Substitutions in a minibinder against an ArsR-type helix-turn-helix protein

The surface covered by the binder was rich in arginine and lysine, with exposed valine, tryptophan and tyrosine side chains among the charges. It belonged to an HTH arsR-type domain-containing protein from Nitrososphaerota, possibly one domain of a longer chain. The 71-residue binder consisted of helices followed by an acidic tail.

Target sequence: MEYQGQSKLRADSRTKSVADKTKRKLLKRITNSPGIRYRELLRATGFSNGVMAYHLKKLENSKRIKVSRSHRRSTRFYPLSIAARELRVIEFIRRRTARQIVRFLLQDDSRTFKDIVQFTKKVRSTVSWHLSRLREGGIISVGVGRNQTYRLKNRDLVIKVMKKINS

Starting binder sequence: MEIEELRRARDASREERREIFRMAKKYLKKFLKQHGITLSPEEFERLLRRAYLELLDDYPDDGDGDDDDYR

This is the structural model for those sequences.
């Protein structure tokens, strides 16, 4: 079996090159879409379930990505640049409309539902849904009184996150 | 850039589009009920289509898919 050495070395080199490309593609997608879920990543990359799970586990174990596991069914992937406190903010502002609303509240903590609808130009039910999610996630709160206004709970944290995801 | 939003909408899978449509319908109905609003069938369909397109253009975030394939 002396002859097979060169063929084996080339096959090993090609296999390492494919694995490196797979890890790079995963890292790129996670960096470009912090908080991406496992099935989103499958759809985005086209990898088989087994191949993707293997390489994600390698990246996680080597601490090249952060993985957030919720109690229920939500496993999300983040680049190392995202701090632990920032993961939850990203989870809730991944949707573009939610992000628009948060940017609008960064300008002024006294925006009403009507103001937000007018700014986003979205259907009222869509805005209501996003506000409900942001409130449940602890990202915003609602002022007391008849003329409800919306505000960010942690303005400084949101600013830090926005700087990271807009670069 | 509206062009990038349209590209993301076209890239969504058929399954994802159906789920987003069900979600848009569910939350539109919930909103109308909560506010006591009654719409004609034509008005409802117009708003549903718009709500659907708005949600389709966002990142997918609340797919209730099971992530058990990754432990």
């Amino acid at each position: 079996m002396e002859y097979q050495g060169q063929s084996k070395l080339r096959a090993d080199s090609r296999t390492k090159s494919v694995a490196d490309k797979t890890k790079r593609k995963l890292l790129k997608r996670i960096t470009n879409s912090p908080g991406i879920r496992y099935r989103e990543l499958l759809r985005a990359t086209g990898f088989s379930n087994g191949v993707m799970a293997y390489h994600l586990k390698k990246l996680e174990n080597s601490k090249r990505i952060k993985v957030s596991r919720s109690h229920r069914r939500s496993t999300r992937f983040y680049p190392l640049s995202i701090a632990a406190r920032e993961l939850r903010v990203i989870e809730f502002i991944r949707r573009r409309t939610a992000r628009q609303i948060v940017r609008f509240l960064l300008q002024d903590d006294s925006r009403t539902f009507k103001d937000i609808v007018q700014f986003t130009k979205k259907v009222r039910s869509t805005v209501s849904w996003h506000l409900s999610r942001l409130r449940e996630g602890g990202i915003i709160s609602v002022g007391v009184g008849r003329n409800q206004t919306y505000r960010l709970k942690n303005r400084d944290l949101v600013i830090k996150v926005m700087k990271k995801i807009n670069s | 850039m509206e062009i990038e939003e349209l590209r993301r909408a076209r890239d969504a899978s058929r399954e994802e589009r159906r789920e987003i449509f069900r979600m848009a319908k569910k939350y539109l109905k919930k909103f109308l009920k909560q506010h006591g609003i009654t719409l004609s069938p034509e008005e409802f369909e117009r708003l549903l289509r718009r709500a659907y397109l708005e949600l389709l253009d966002d990142y997918p975030d609340d797919g209730d898919g099971d992530d058990d394939d990754y432990r």

Nothing was measured in the lab: all structures were predicted, and each effect was judged from the modelled interface.

At the start, the binder's second helix lay against the target's Phe113, Ser125 and Trp129, and its third helix ran past the target's Val123 and Thr126 toward Thr97. The tail continued across the target's Arg37 and Tyr38. Each variant was made from the best design so far, called the parent sequence, and compared with it. Substitutions always refer to the binder.

Variant 1. My read on E54V with G65S was a large predicted loss in affinity. In the parent, Glu54 of the third helix hydrogen-bonded to the target's Thr126 and the backbone of Val123, and Gly65 in the tail bonded through its backbone to the target's Arg37. The variant could not be placed reliably on the target. Valine cannot make side-chain hydrogen bonds, a plausible cause, although the serine may also have contributed.

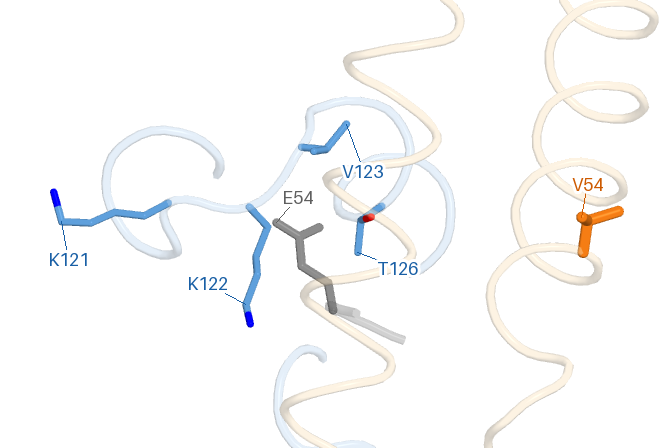
E54V laid onto the parent's pose, with the old side chain gray, the new one orange, and the target's Lys121, Lys122, Val123 and Thr126 blue. Dashes in these pictures mark polar contacts in a single prediction; a bond that most other predictions lack is treated as absent in the text.

Variant 2. F31Y with D61E gave no real change in predicted binding. In the second helix, Tyr31 kept phenylalanine's packing against the target's Phe113, Arg124 and Ser125, but not Ser128. In the tail, Glu61 retained the salt bridge to the target's Arg76 and traded contact with Arg95 for Arg37. Both substitutions conserved the side chain's character, which probably explained the tolerance. The parent sequence stayed.

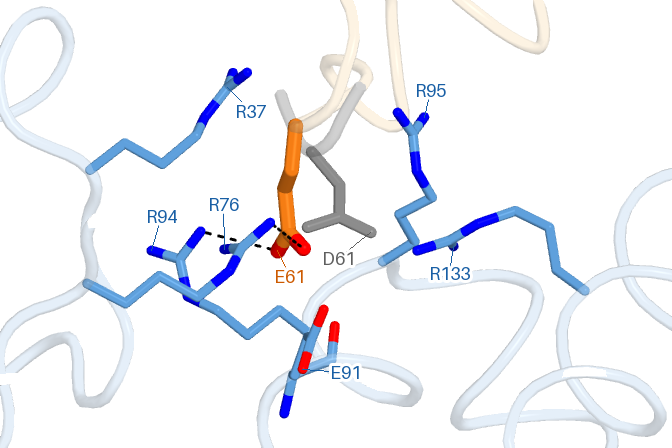
D61E, with the target's Arg37, Arg76, Arg94 and Arg95.

Variant 3. The computed effect of D67E on binding was neutral, and it was not kept. Asp67 in the tail had formed a salt bridge with the target's Arg37 and touched Tyr38 and Thr75. The longer glutamate paired with the target's Arg39 instead, while some neighboring tail contacts disappeared. With so many arginines nearby, one partner could apparently replace another.

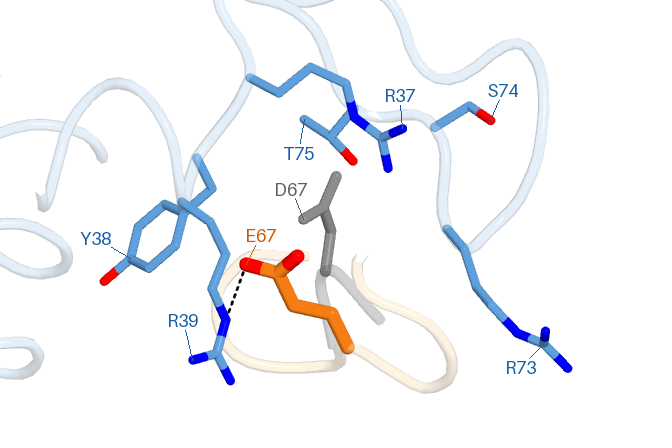
D67E, with the target's Arg37, Tyr38, Arg39 and Thr75.

Variant 4. In the R50Y, Y70F mutant, predicted target binding was greatly diminished, and no dependable complex emerged. Arg50 of the third helix had rested on the target's Val123 and bonded to the backbone of Lys121. Tyr70, near the tail's end, had nestled among the target's Tyr38, Ala53, Leu56, Lys57 and Phe77, hydrogen-bonding to Glu60 and nearby backbone. Phenylalanine lacks the hydroxyl for such bonds, and tyrosine lacks arginine's charge and flexibility, so either substitution could have been responsible.

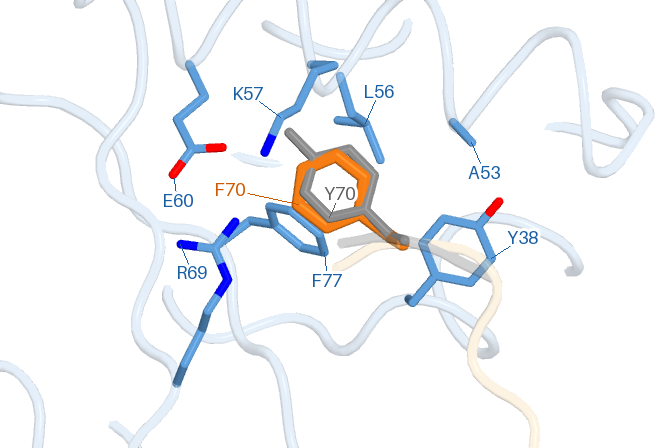
Y70F, with the target's Tyr38, Ala53, Leu56, Lys57, Glu60 and Phe77.

Variant 5. The predicted consequence of E5A was preserved binding, and the parent sequence stayed. Neither glutamate nor alanine at this first-helix position touched the target consistently. The binder's distant Gly65 and Asp66 lost their backbone hydrogen bonds without evident cost, suggesting that this part of the tail was loosely held.

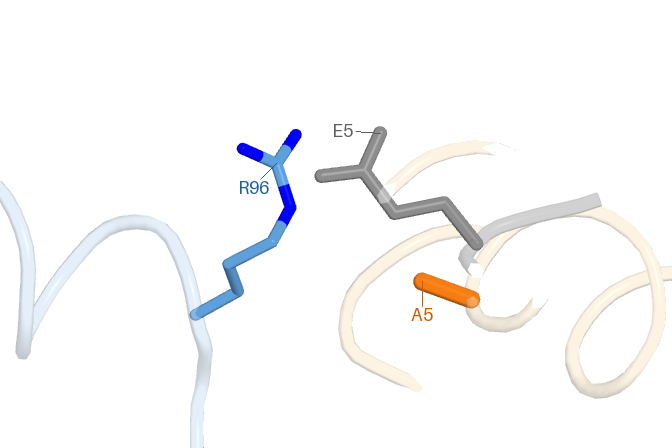
E5A, with the target's Arg96.

Variant 6. The D58Y variant showed far poorer predicted binding. Asp58, at the end of the third helix, had hydrogen-bonded to the target's backbone at Arg96 and Thr97 and to the side chains of Thr97 and His130. A small carboxylate suits such a cluster of donors. The bulky ring probably could neither fit there nor replace those bonds, and the model found no convincing placement.

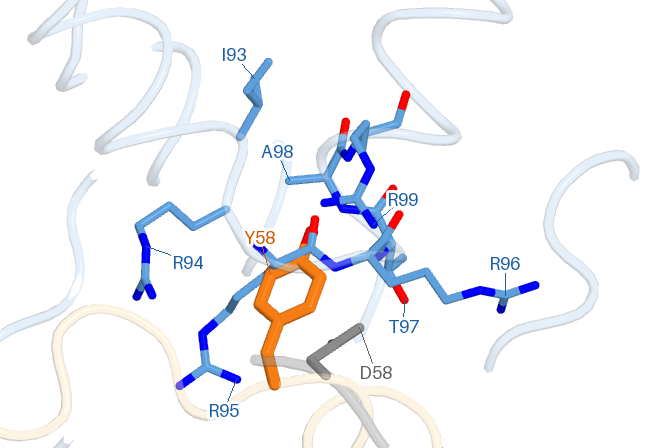
D58Y laid onto the parent's pose, with the target's Arg95, Arg96 and Thr97.

Variant 7. I read F31Y alone as probably making no real difference to predicted affinity. As in variant 2, the ring packed against the target's Phe113, Arg124 and Ser125 and lost Ser128. The site seemed to accept either aromatic residue, with the hydroxyl adding no new bond. Phenylalanine was retained.

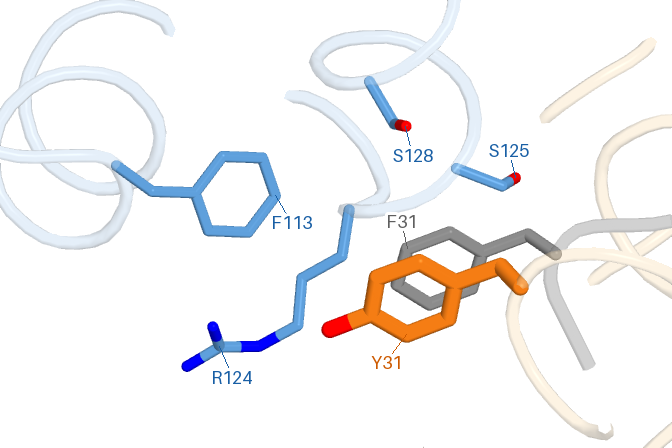
F31Y, with the target's Phe113, Arg124, Ser125 and Ser128.

Variant 8. F31T with E54N made a much worse predicted binder, with no trustworthy structure of the complex. Threonine removed the ring that had covered the target's Phe113 and Ser125. Asparagine could still hydrogen-bond, but lacked the charge that Glu54 had brought near the target's Lys122 and Val123 backbone. The two effects could not be separated.

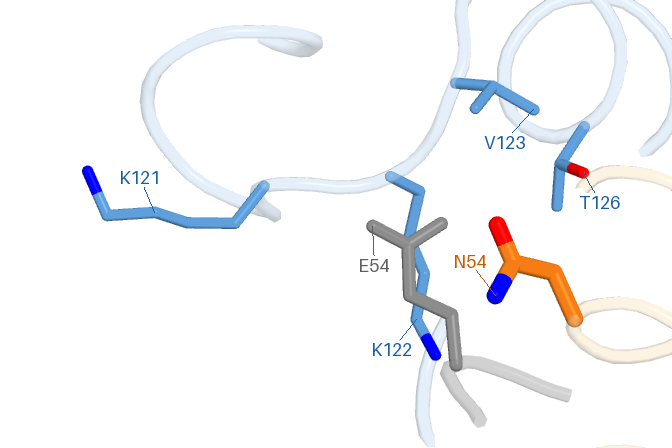
E54N, with the target's Lys121, Lys122, Val123 and Thr126.

Variant 9. The effect of E54A with G65A on modelled binding was severely detrimental, leaving the binder's position uncertain. Alanine could not reproduce Glu54's bonds to the target's Val123 and Thr126. Gly65's bond to the target's Arg37 had vanished harmlessly in earlier variants, which pointed toward position 54, though replacing glycine might also have stiffened the tail.

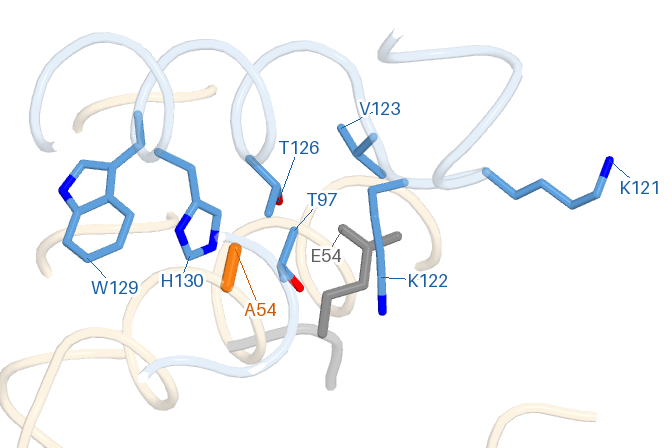
E54A laid onto the parent's pose, with the target's Lys122, Val123 and Thr126.

Variant 10. In the D64T mutant, predicted target binding was preserved. Asp64 in the tail had formed a salt bridge with the target's Arg73, whereas threonine only grazed Arg37. The binder's Asp62 meanwhile gained contact with the target's Arg95. The lost salt bridge appeared dispensable, but the substitution offered no advantage and was dropped.

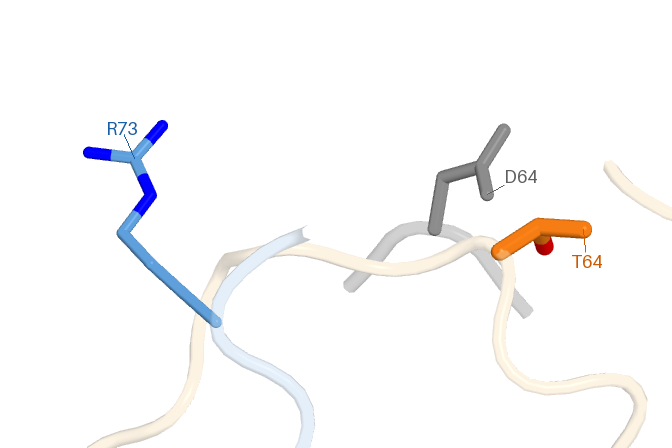
D64T, with the target's Arg73.

Variant 11. The expected consequence of R50K with R71E was essentially unaltered binding, so neither was kept. Lys50 still packed on the target's Val123, though arginine's bond to the Lys121 backbone was gone. The binder's last residue bonded to the target's Arg69 through its backbone, which probably explained why reversing its charge mattered so little.

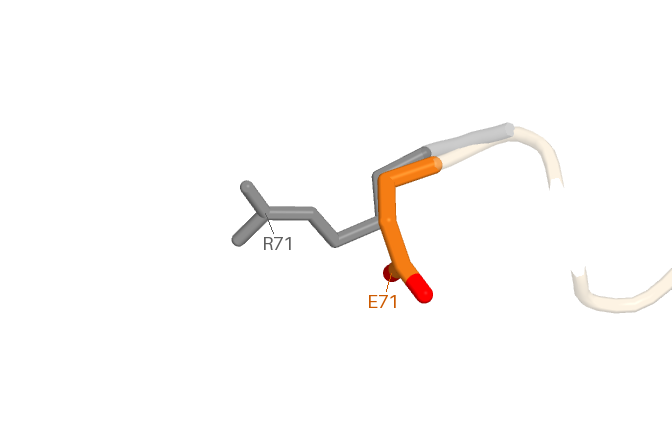
R71E, with no target residue close enough to be drawn.

Variant 12. The D58N variant showed poorer predicted binding, and its placement was unreliable. Asparagine is almost the size of aspartate, but is neutral and swaps an accepting oxygen for a donating amide nitrogen. Together with variant 6, this suggested that the site formed by the target's Arg96, Thr97 and His130 needed the carboxylate itself, beyond a side chain that fitted.

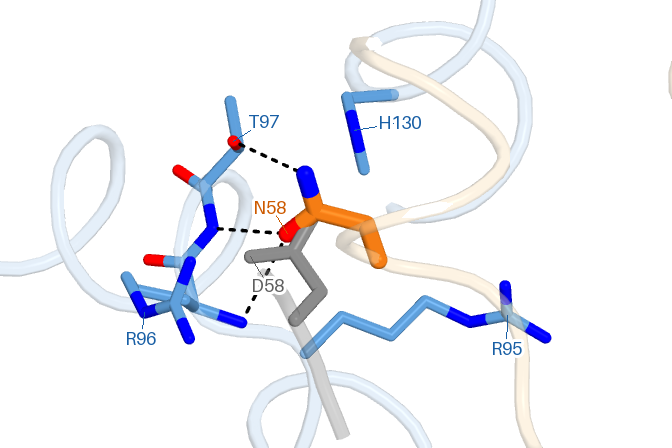
D58N, with the target's Arg95, Arg96, Thr97 and His130.

Variant 13. My read on E54R with D66M was a steep drop in predicted affinity, with no credible arrangement of the two chains. Arginine put a positive charge beside the target's Lys122, where Glu54 had accepted hydrogen bonds. Asp66 in the tail had offered only a backbone bond to the target's Arg39. The charge reversal was thus the likelier cause, though it was not tested alone.

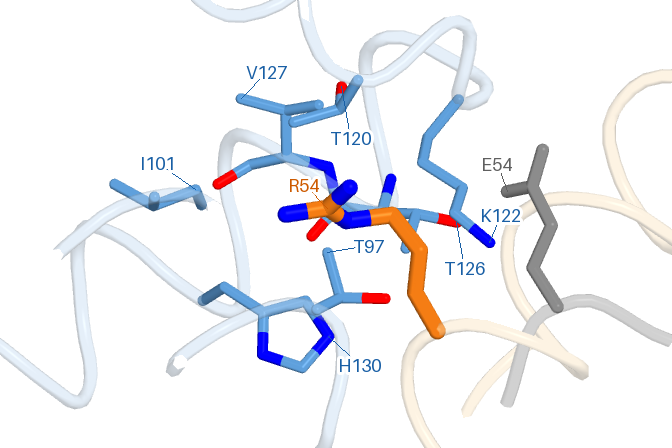
E54R laid onto the parent's pose, with the target's Lys122, Thr126 and His130.

Variant 14. E54D made a better predicted binder. Aspartate kept the hydrogen bonds to the target's Thr126 and Val123 backbone, while no longer packing against Val123. The binder's Asp57 gained a salt bridge to the target's Lys122, and its Asp61 lost one to Arg76. The shorter side chain may have held the same carboxylate with less flexibility and seated the helix better. This variant became the parent sequence.

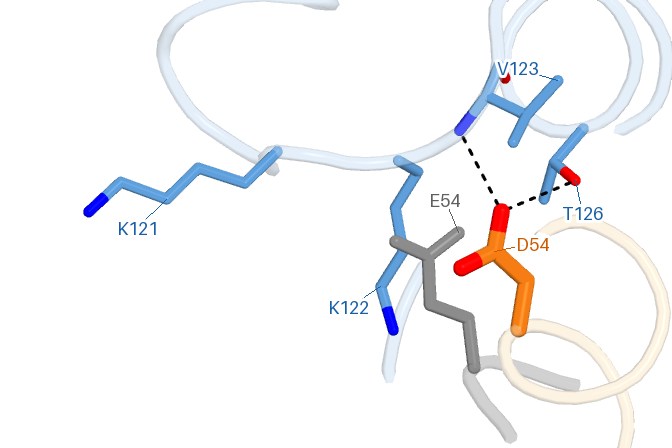
E54D, with the target's Lys121, Lys122, Val123 and Thr126.

Variant 15. The predicted effect of Y27R with D64E was favorable. In the second helix, Arg27 lay against the target's Trp129, as tyrosine had. Asp64 had only brushed the target's Arg37 and Arg95 in this parent, but Glu64 formed salt bridges with Arg72 and Arg133, touched Trp129 and bonded to Arg37 through its backbone. The binder's Asp61 also regained the target's Arg76. Glutamate's longer reach was an appealing explanation, but neither substitution was isolated. Both entered the parent sequence.

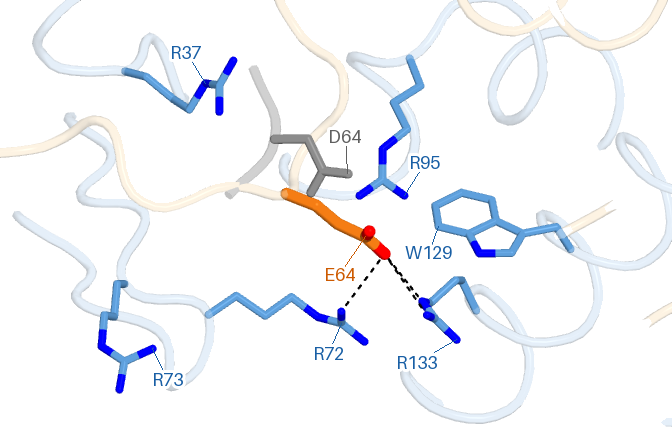
D64E, with the target's Arg37, Arg72, Trp129 and Arg133.

Variant 16. In the D54T mutant, computed target binding was sharply diminished, and the complex could not be modelled with confidence. Threonine is small and polar, but its branched, neutral side chain probably could not replace the carboxylate at the target's Val123 and Thr126. This lone substitution supported what the paired ones had suggested: position 54 favored an acid. Asp54 stayed.

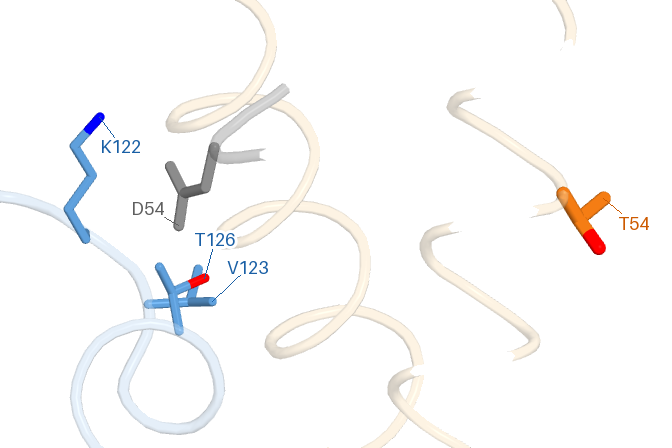
D54T laid onto the parent's pose, with the target's Lys122, Val123 and Thr126.

Variant 17. The modelled consequence of D57E with D68S was preserved binding, and neither was adopted. Glu57 in the third helix kept aspartate's salt bridges to the target's Arg96 and Lys122, whose flexible side chains could presumably adjust. Asp68 in the tail had only skimmed the target's Arg73 and Thr75, so little was lost when serine made no lasting contact.

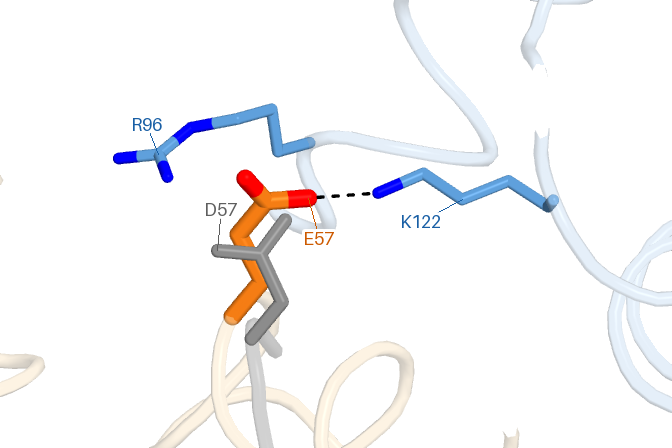
D57E, with the target's Arg96 and Lys122.

Variant 18. The R27L, D62I variant showed better predicted binding. Leu27 remained against the target's Trp129. In the tail, Ile62 gave up aspartate's salt bridge to the target's Arg37 and backbone bond to Arg95, packing instead on Arg95 and Trp129. The binder's Met23 also gained contact with that tryptophan, while its Phe31 and Ala51 met the target's Phe113 and Val123, respectively. A nonpolar cluster around the tryptophan plausibly explained the gain, though the credit could not be divided. Both were carried into the parent sequence.

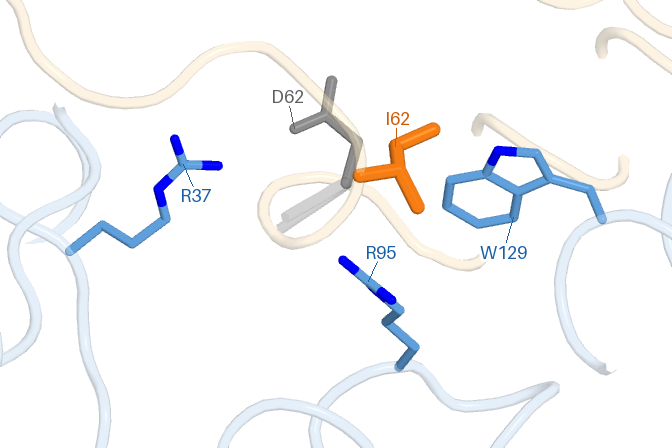
D62I, with the target's Arg37, Arg95 and Trp129.

Variant 19. I read L27R with D57E as a probable loss in predicted affinity, so the parent sequence stayed. Arg27 still touched the target's Trp129 but brought its positive charge close to Arg95, and the new packing by the binder's Met23, Phe31 and Ala51 disappeared. Glu57 kept the salt bridge to the target's Lys122 and lost Arg96. D57E had been tolerated in variant 17, so arginine was the likelier cause. It had been part of a gain in variant 15, however, and its cost may have depended on the neighboring residues.

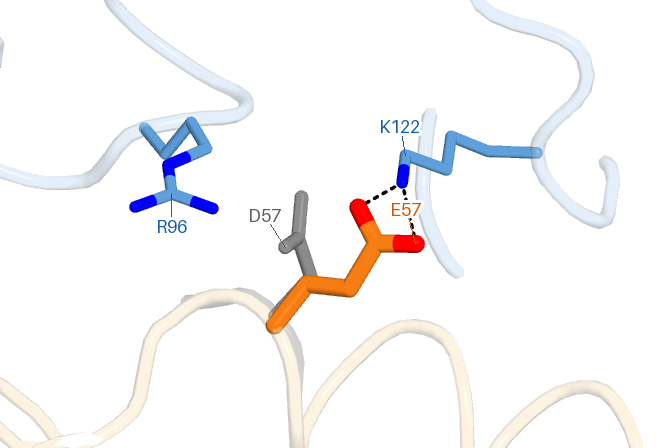
D57E, with the target's Arg96 and Lys122.

The best design overall was variant 18, which differed from the start by Y27L, E54D, D62I and D64E. Its modelled interface was confident, and its predicted binding was far better than that of the starting binder.

Final binder sequence: MEIEELRRARDASREERREIFRMAKKLLKKFLKQHGITLSPEEFERLLRRAYLDLLDDYPDIGEGDDDDYR

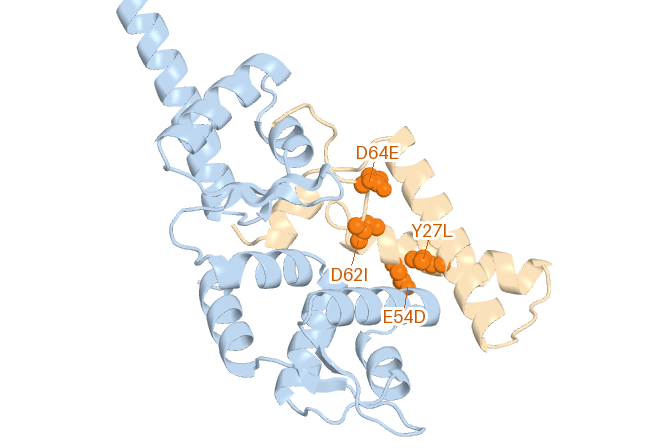
The final complex, with the target pale blue, the binder pale orange, and the side chains that differ from the start as orange spheres.

For this target, the predictions favored two precisely placed carboxylates on the binder's third helix. Position 54 faced the target's Thr126 and Val123 backbone, and did better with aspartate than glutamate. Position 58 favored aspartate against the target's Arg96, Thr97 and His130. Every variant that removed either acid fared worse, even with a polar replacement, so neutral or positive residues were the main thing to avoid there.

The predictions also favored nonpolar cover for the target's Trp129, supplied by the binder's Met23, Leu27 and Ile62, with arginine at position 27 best avoided in that setting. Position 31 accepted phenylalanine or tyrosine against the target's Phe113, and position 50 accepted arginine or lysine over the target's Val123. The binder's Tyr70 looked worth keeping for its packing and hydrogen bonds, although it was never changed alone.

An acid at binder position 57 suited the target's Arg96 and Lys122. Glutamate at binder position 64 arrived with a gain, but its salt bridges did not persist in the final model. Charge pairs in the tail often shifted with little effect, and the predictions favored securing the two aspartates and the nonpolar packing over adding more of them.